# Binder Design Against NAP1-Related Protein 2, One Change at a Time

The target is NAP1-related protein 2 from Pentapetalae, and its sequence is: MVAEKGKKAKLEEKGVEENSEQIDGALVFSIEKLQEIQDELEKINEEASEKVLEVEQKYNELRKPVYDKRHDIIKSIPDFWLTAFLSHPVLGELLTEEDQKIFKHINSLEVEDCKDLKSGYSITFNFNRNPYFEDTKLTKTFTFLDEGIKITATQIKWKEDMGLPNGVNHEKKGNKRQFVEERFVYHTC

The 64-residue minibinder that serves as the starting design is: SSIRYIAILIIADYLIRYLRRRAARGDRRARRDAAYLESLKRRYRKNPSAEREIVEMMEEVLRQ

Predicted complex (target, then binder):
Amino acid sequence: MVAEKGKKAKLEEKGVEENSEQIDGALVFSIEKLQEIQDELEKINEEASEKVLEVEQKYNELRKPVYDKRHDIIKSIPDFWLTAFLSHPVLGELLTEEDQKIFKHINSLEVEDCKDLKSGYSITFNFNRNPYFEDTKLTKTFTFLDEGIKITATQIKWKEDMGLPNGVNHEKKGNKRQFVEERFVYHTC
Amino acid sequence: SSIRYIAILIIADYLIRYLRRRAARGDRRARRDAAYLESLKRRYRKNPSAEREIVEMMEEVLRQ
Repeated sequence: MVAEKGKKAKLEEKGVEENSEQIDGALVFSIEKLQEIQDELEKINEEASEKVLEVEQKYNELRKPVYDKRHDIIKSIPDFWLTAFLSHPVLGELLTEEDQKIFKHINSLEVEDCKDLKSGYSITFNFNRNPYFEDTKLTKTFTFLDEGIKITATQIKWKEDMGLPNGVNHEKKGNKRQFVEERFVYHTC
Repeated sequence: SSIRYIAILIIADYLIRYLRRRAARGDRRARRDAAYLESLKRRYRKNPSAEREIVEMMEEVLRQ
């Protein structure tokens, strides 16, 4: 006899019509067994994920010097990022004339890994000194959470008369200067 | 134009890096999308006249 309820199985055939509640115990046991098997599978999946991450990190390191060479060439091209964004069929339509004036000052576009590659992704727009804001870097960070992706962005320190004098954004939607921040930040990823 | 071609390739690289970070978190859709965008990029490099497919995929990712 199996250590399980072999004798009960015979009784179930005889009295199954009385109700389904007598089956709940066997079903619960089977579900618990399936959970154990799923845990075993998950352990294997975790190991596989670790190996994939190791490979990805290795090749990220290999790409770094190549990205650096690309960056150096891009820096030598006047208005490269503005031209690139205007040339892109989708991104070009998103840029207003004010956006274009600001984007003329982009020096570089960098991706920064979080310490843990699984926890997030940051993209930084590096700017030359410009008449619009004090910041030299504007960063958008994507934090990966169980319920979804949380997006945070640099709070721009606008220079005087550029749309955010008090730091309180009462309602500048009628003013075109604020449009740049809302529209482009929404669509840069 | 030459700028358009390079811009599409470079921007696609940024989007693929974003998708791969999501995939490292376990996002299986992002894994598929990264692989697909990678294949579209390779096809576009061989045939720049096939721009529509890669631009449409890039737009889909940007809307996420």

Structures and outcomes alike are computed here: each result is a predicted shift in binding, not one measured in a laboratory.

## The H88–P89 loop and the D113 strand

Problem: L62 sits on helix 3 of the binder. Is F, larger and aromatic, a good replacement in candidate L62F?

Solution: The change is expected to hurt, so the best design so far keeps L62. The leucine rests against the target's L91. The phenylalanine has no placement the model trusts, so no new contact can be read. Its ring may simply be too bulky here.

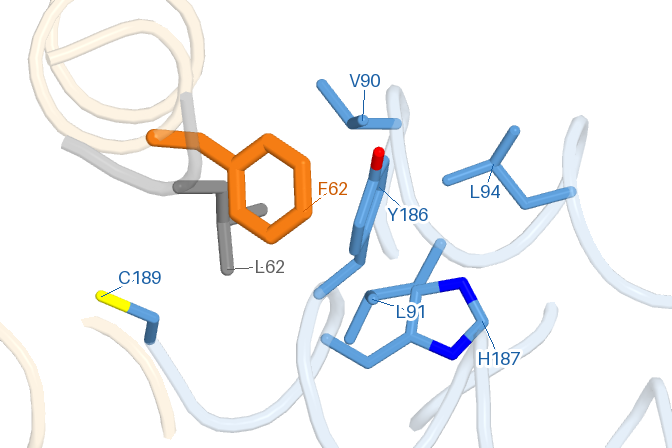
Close-up of L62F, with the old side chain gray, the new one orange, and the target's residues, including V90, L91 and H187, blue. These views use one predicted model apiece and draw its polar contacts as dashes; the text counts only contacts that most of the models share.

Problem: R4 lies near the start of the binder's helix 1. What happens in candidate R4Q, where a long, charged side chain becomes a shorter, neutral one?

Solution: R4Q underperforms the best design so far in silico, and R4 stays. The arginine lies against the target's P89, whereas the glutamine is not placed with confidence. A likely reason is lost length: glutamine has less side chain to lay over the proline.

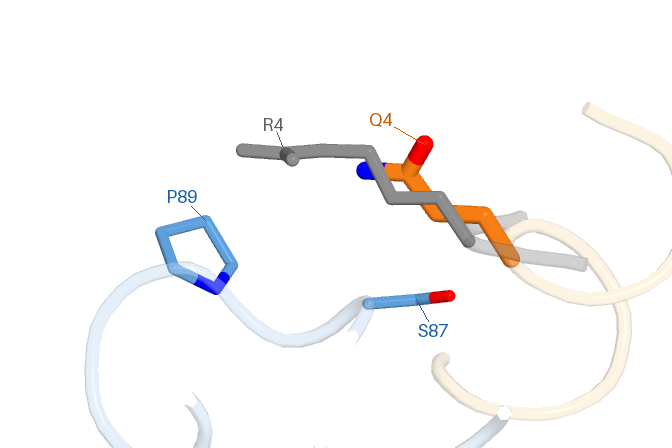
Close-up of R4Q beside the target's S87 and P89.

Problem: R21, further along helix 1, is positively charged. Candidate R21K keeps the charge but changes the group that carries it. Is charge alone enough?

Solution: Apparently not, since the change is predicted to impair binding, and R21 is retained. Both side chains form a salt bridge with the target's D113 and touch F144, but lysine gives up arginine's packing on L117 and Y121. Elsewhere, the binder's D13 loses its salt bridge with the target's R70 and Y14 its packing on W81, while R25 gains an H-bond to the backbone of F144. Lysine's slimmer end probably covers less of the surface around D113.

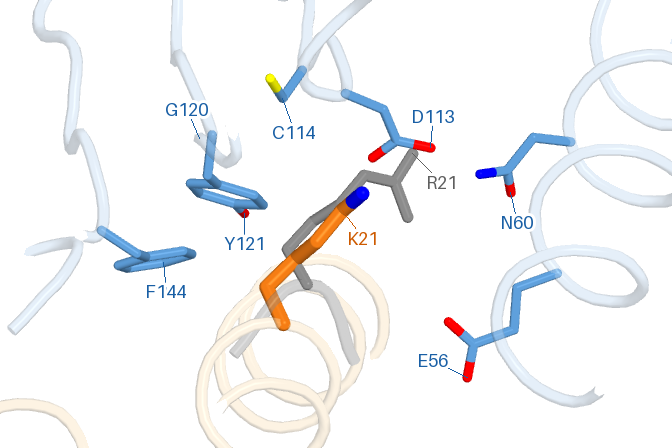
Close-up of R21K near the target's D113, Y121 and F144.

Problem: V55 is a small, nonpolar residue on helix 3. Can a polar side chain take its place in candidate V55Q?

Solution: The swap is computed to be unfavorable, so V55 remains. Valine packs on the target's P89, and the glutamine that replaces it has no reliable modelled position. Trading a nonpolar side chain for a polar one beside a proline plausibly costs more than it returns.

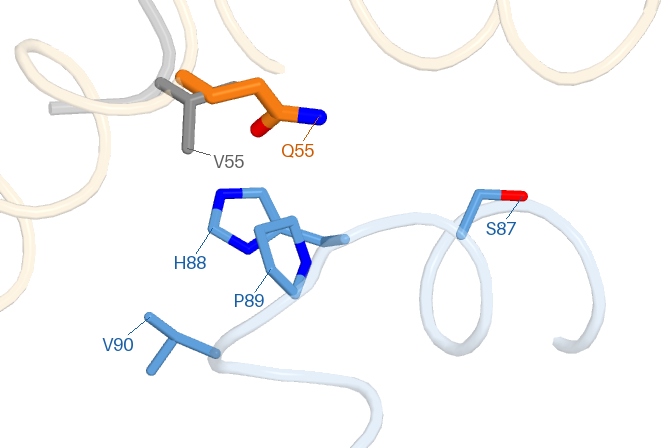
Close-up of V55Q near the target's H88, P89 and V90.

## The A84 helix face and E56

Problem: A7 is one of the smallest side chains on helix 1. What does a large aromatic ring do there, in candidate A7Y?

Solution: It is expected to hurt badly, and the best design so far keeps its alanine. A7 packs on the target's A84, one small residue against another. The tyrosine cannot be placed with confidence, which would fit a lack of room for its ring.

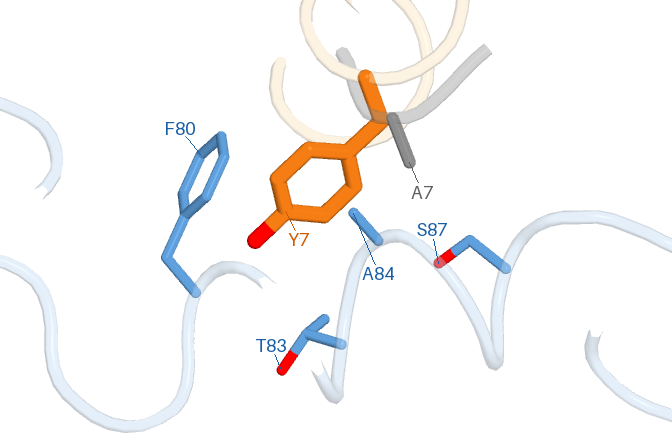
Close-up of A7Y near the target's F80, T83, A84 and S87.

Problem: R20, on helix 1, has both an acidic and a basic target residue nearby, E56 and R63. Candidate R20E reverses its charge. Which neighbor matters more?

Solution: R20E underperforms in silico, and R20 stays in place. The arginine packs on E56, although it also sits close to the like charge of R63. The glutamate has no dependable pose, so the contacts cannot settle the question, but a negative charge near E56 may be repelled.

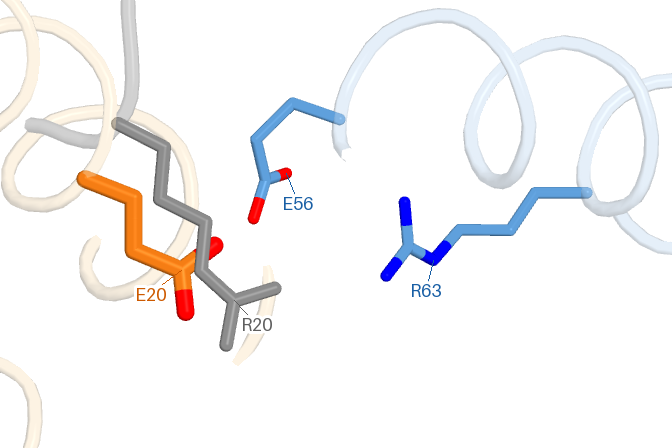
Close-up of R20E between the target's E56 and R63.

## The Y121 strand and the V90–L91 patch

Problem: Y18 is an aromatic residue with a polar tip, on helix 1. How does candidate Y18I fare, with a smaller, purely nonpolar side chain?

Solution: It outperforms the best design so far in silico and takes its place. The tyrosine packs on the target's Y121 and F142; the isoleucine keeps Y121, drops F142, and reaches I123 and C189. Nearby, the binder's R21 now packs on D113 and R22 gains an H-bond to Y121. A compact nonpolar side chain seems to suit this largely nonpolar patch.

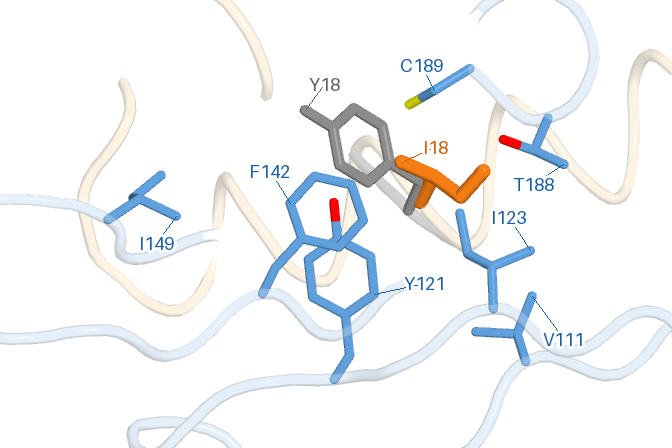
Close-up of Y18I near the target's Y121, I123, F142 and C189.

Problem: Position 62 comes up again, now with a flexible, unbranched side chain. Is M as good as L in candidate L62M?

Solution: The two are predicted to bind about equally well, so L62 is kept. Methionine packs on the target's L91 just as leucine does, and the only other difference is that the binder's I18 loses C189. Similar size and a similar nonpolar character probably explain the tie.

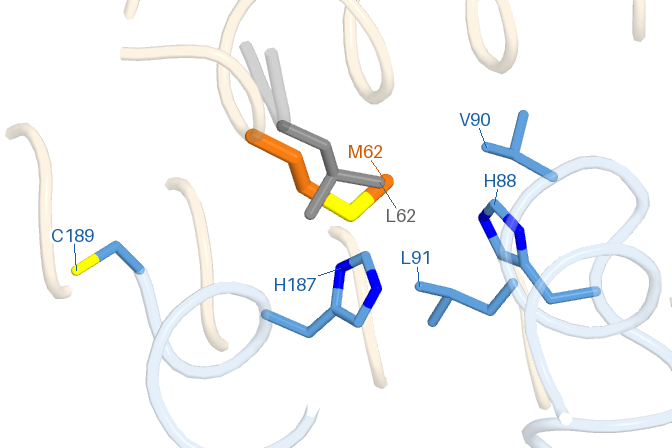
Close-up of L62M near the target's V90, L91 and H187.

Problem: R17 is a positively charged residue in the middle of helix 1, close to the target's own R70. Does candidate R17K, which keeps the charge, hold its ground?

Solution: This change is predicted to impair binding, and R17 is retained. The arginine packs on the target's Y67 and V111, and its side chain makes an H-bond to the backbone of V111. Lysine keeps only the packing on V111, and I18 loses C189. Moving away from R70's like charge does not make up the difference; arginine's broader end group likely offers more to hold.

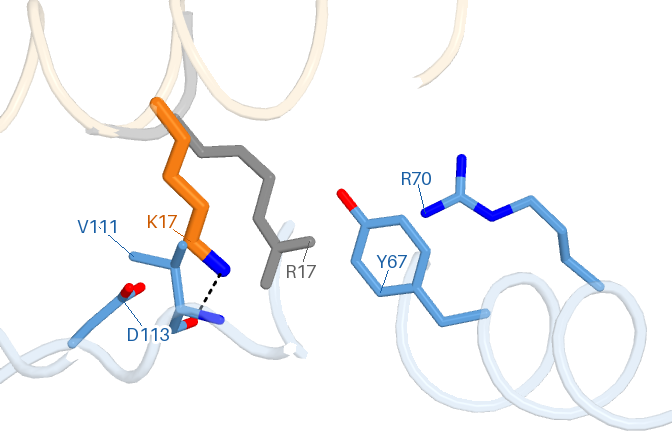
Close-up of R17K near the target's Y67, R70 and V111.

Problem: What if position 62 becomes small and polar, as in candidate L62S?

Solution: The serine is computed to be unfavorable, and the best design so far still carries L62. It gains an H-bond to the target's H88 and packs on V90, but loses L91. The neighborhood shifts too: the binder's R4 lets go of P89, and I11 swaps H88 and L91 for A84, while E59 picks up P89. One H-bond probably does not repay the lost nonpolar contact.

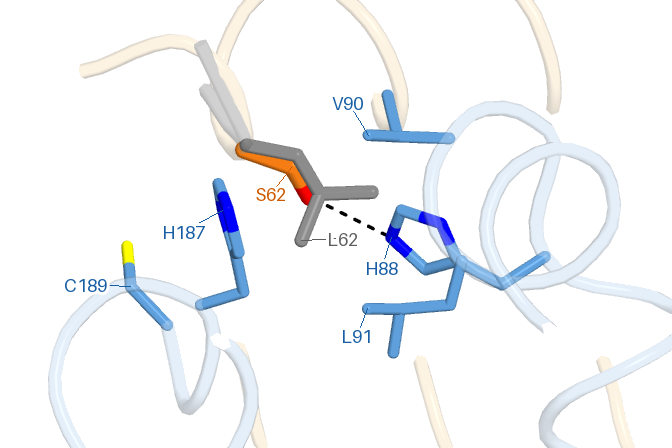
Close-up of L62S near the target's H88, V90 and L91.

## H88 and the F144 strand

Problem: M58, on helix 3, is long and nonpolar. Candidate M58Q puts a polar side chain of similar length in its place. Is that a good trade?

Solution: Yes, in the model: the change is expected to help, and M58Q becomes the best design so far. Methionine packs on the target's H88, while glutamine makes an H-bond to it. The binder's Y14 also comes to pack on E110. A polar partner for a polar histidine is a reasonable explanation.

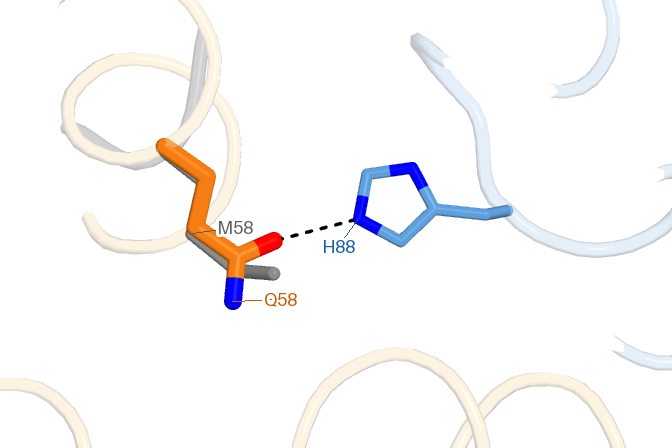
Close-up of M58Q beside the target's H88.

Problem: R22 is long and charged, near the end of helix 1. How much is lost when it becomes short and neutral, in candidate R22T?

Solution: Almost nothing, by prediction: the result is level with the best design so far, which keeps R22. Threonine gives up the arginine's H-bond to the target's Y121 and only grazes Y121 and F144. Y14 loses E110 as well. Meanwhile the binder's R20 gains packing and a salt bridge with E56, which may offset these losses.

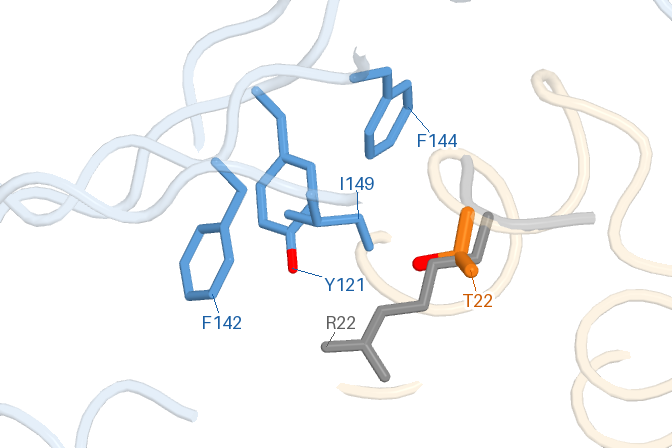
Close-up of R22T near the target's Y121, F142 and F144.

Problem: R25 lies close to the F144 strand. Candidate R25I exchanges its charge for a nonpolar side chain. What follows?

Solution: No real difference is predicted, and R25 stays for now. The arginine's side chain makes H-bonds to the backbone of the target's F144 and L145 and packs on F144. Isoleucine loses the H-bonds, keeps F144 and adds K118. Nonpolar packing may stand in for the polar contacts here.

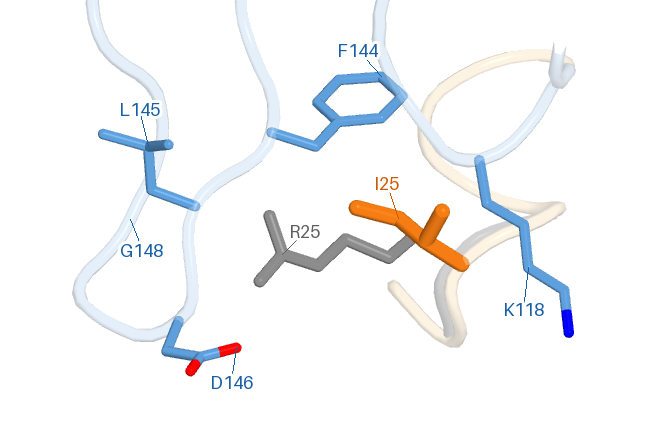
Close-up of R25I near the target's K118, F144 and L145.

Problem: Q58 now faces H88. Would a large aromatic side chain do better there, in candidate Q58Y?

Solution: Far from it: Q58Y is predicted to impair binding severely, so Q58 remains. Tyrosine packs on the target's H88 and V90 but loses the H-bond to H88. Around it, the binder's L62 loses L91 and R17 loses Y67, though R20 gains E56 and A24 gains L53. The bulky ring may be pushing neighboring contacts out of place.

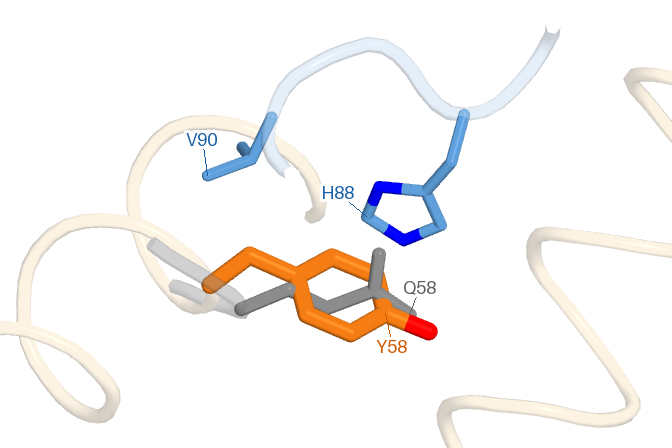
Close-up of Q58Y beside the target's H88 and V90.

Problem: One more nonpolar side chain is tried at position 62, this time branched closer to the helix. Does candidate L62I differ from leucine?

Solution: Hardly at all; in silico it matches the best design so far, and L62 is kept. Both side chains pack on the target's V90 and L91. With the same contacts and nearly the same chemistry, a tie is unsurprising.

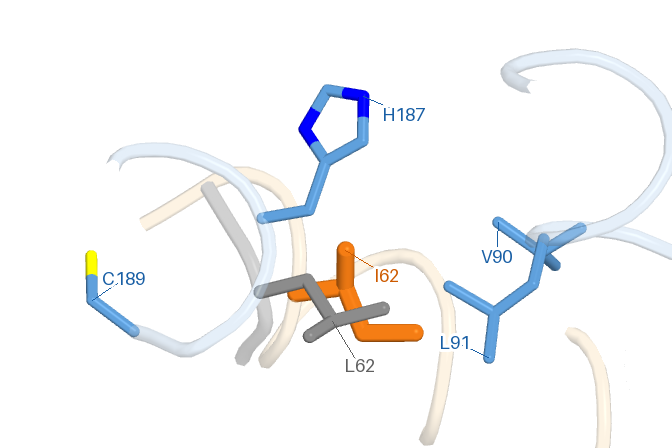
Close-up of L62I near the target's V90, L91 and H187.

Problem: Candidate R25G removes the side chain at position 25 altogether. Can the interface spare it?

Solution: It can, and more: the change is computed to be favorable, and R25G becomes the best design so far. The H-bonds to the backbone of the target's F144 and L145 disappear, leaving a marginal touch on F144. The binder's R22 gains packing on Y121, while Y14 loses E110. These contacts do not really explain the improvement, especially as glycine tends to loosen a helix.

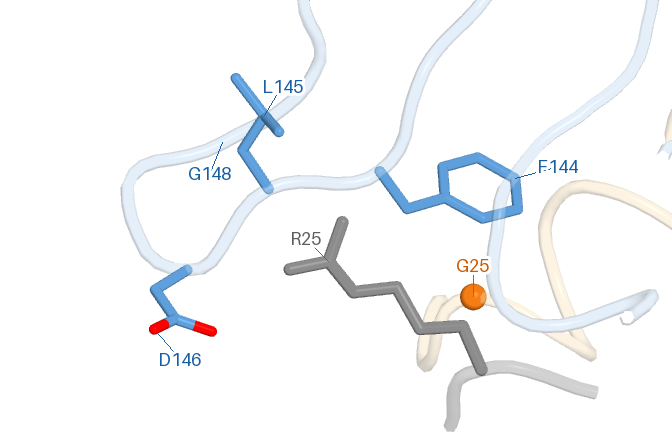
Close-up of R25G near the target's F144, L145 and D146.

## The whole interface

The overall best design carries Y18I, M58Q and R25G, and is predicted to bind far better than the starting design. Its sequence is: SSIRYIAILIIADYLIRILRRRAAGGDRRARRDAAYLESLKRRYRKNPSAEREIVEMQEEVLRQ

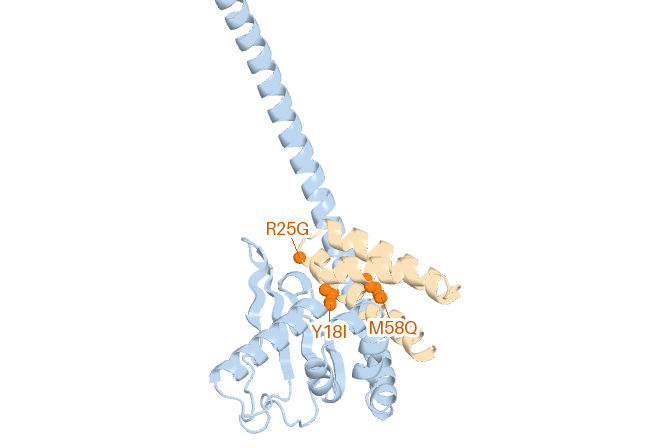
The whole final complex, target pale blue and binder pale orange, with the side chains that differ from the start as orange spheres.

## What this target wants from a binder

The predictions favor a nonpolar side chain of medium size at position 62, facing the target's V90 and L91: L, M and I are interchangeable, while F and S are both worse. Beside P89, V55 and R4 are each preferred to glutamine. Position 7, against A84, should stay small, since tyrosine is strongly disfavored.

Along helix 1, arginine is favored over lysine at positions 17 and 21, so positive charge alone is not enough near V111 and D113. At position 20, a negative charge near E56 is best avoided. Position 18 favors isoleucine over tyrosine against Y121 and I123.

At position 58, glutamine is preferred for H88, ahead of methionine and far ahead of tyrosine. Positions 22 and 25 look more forgiving: threonine matches arginine at 22, and at 25 isoleucine ties with arginine while glycine does better, for reasons the contacts leave open. Other helix 1 residues, such as I10, I11 and Y14, also make contacts in the final model, but no change there has been tried, so their importance remains an assumption.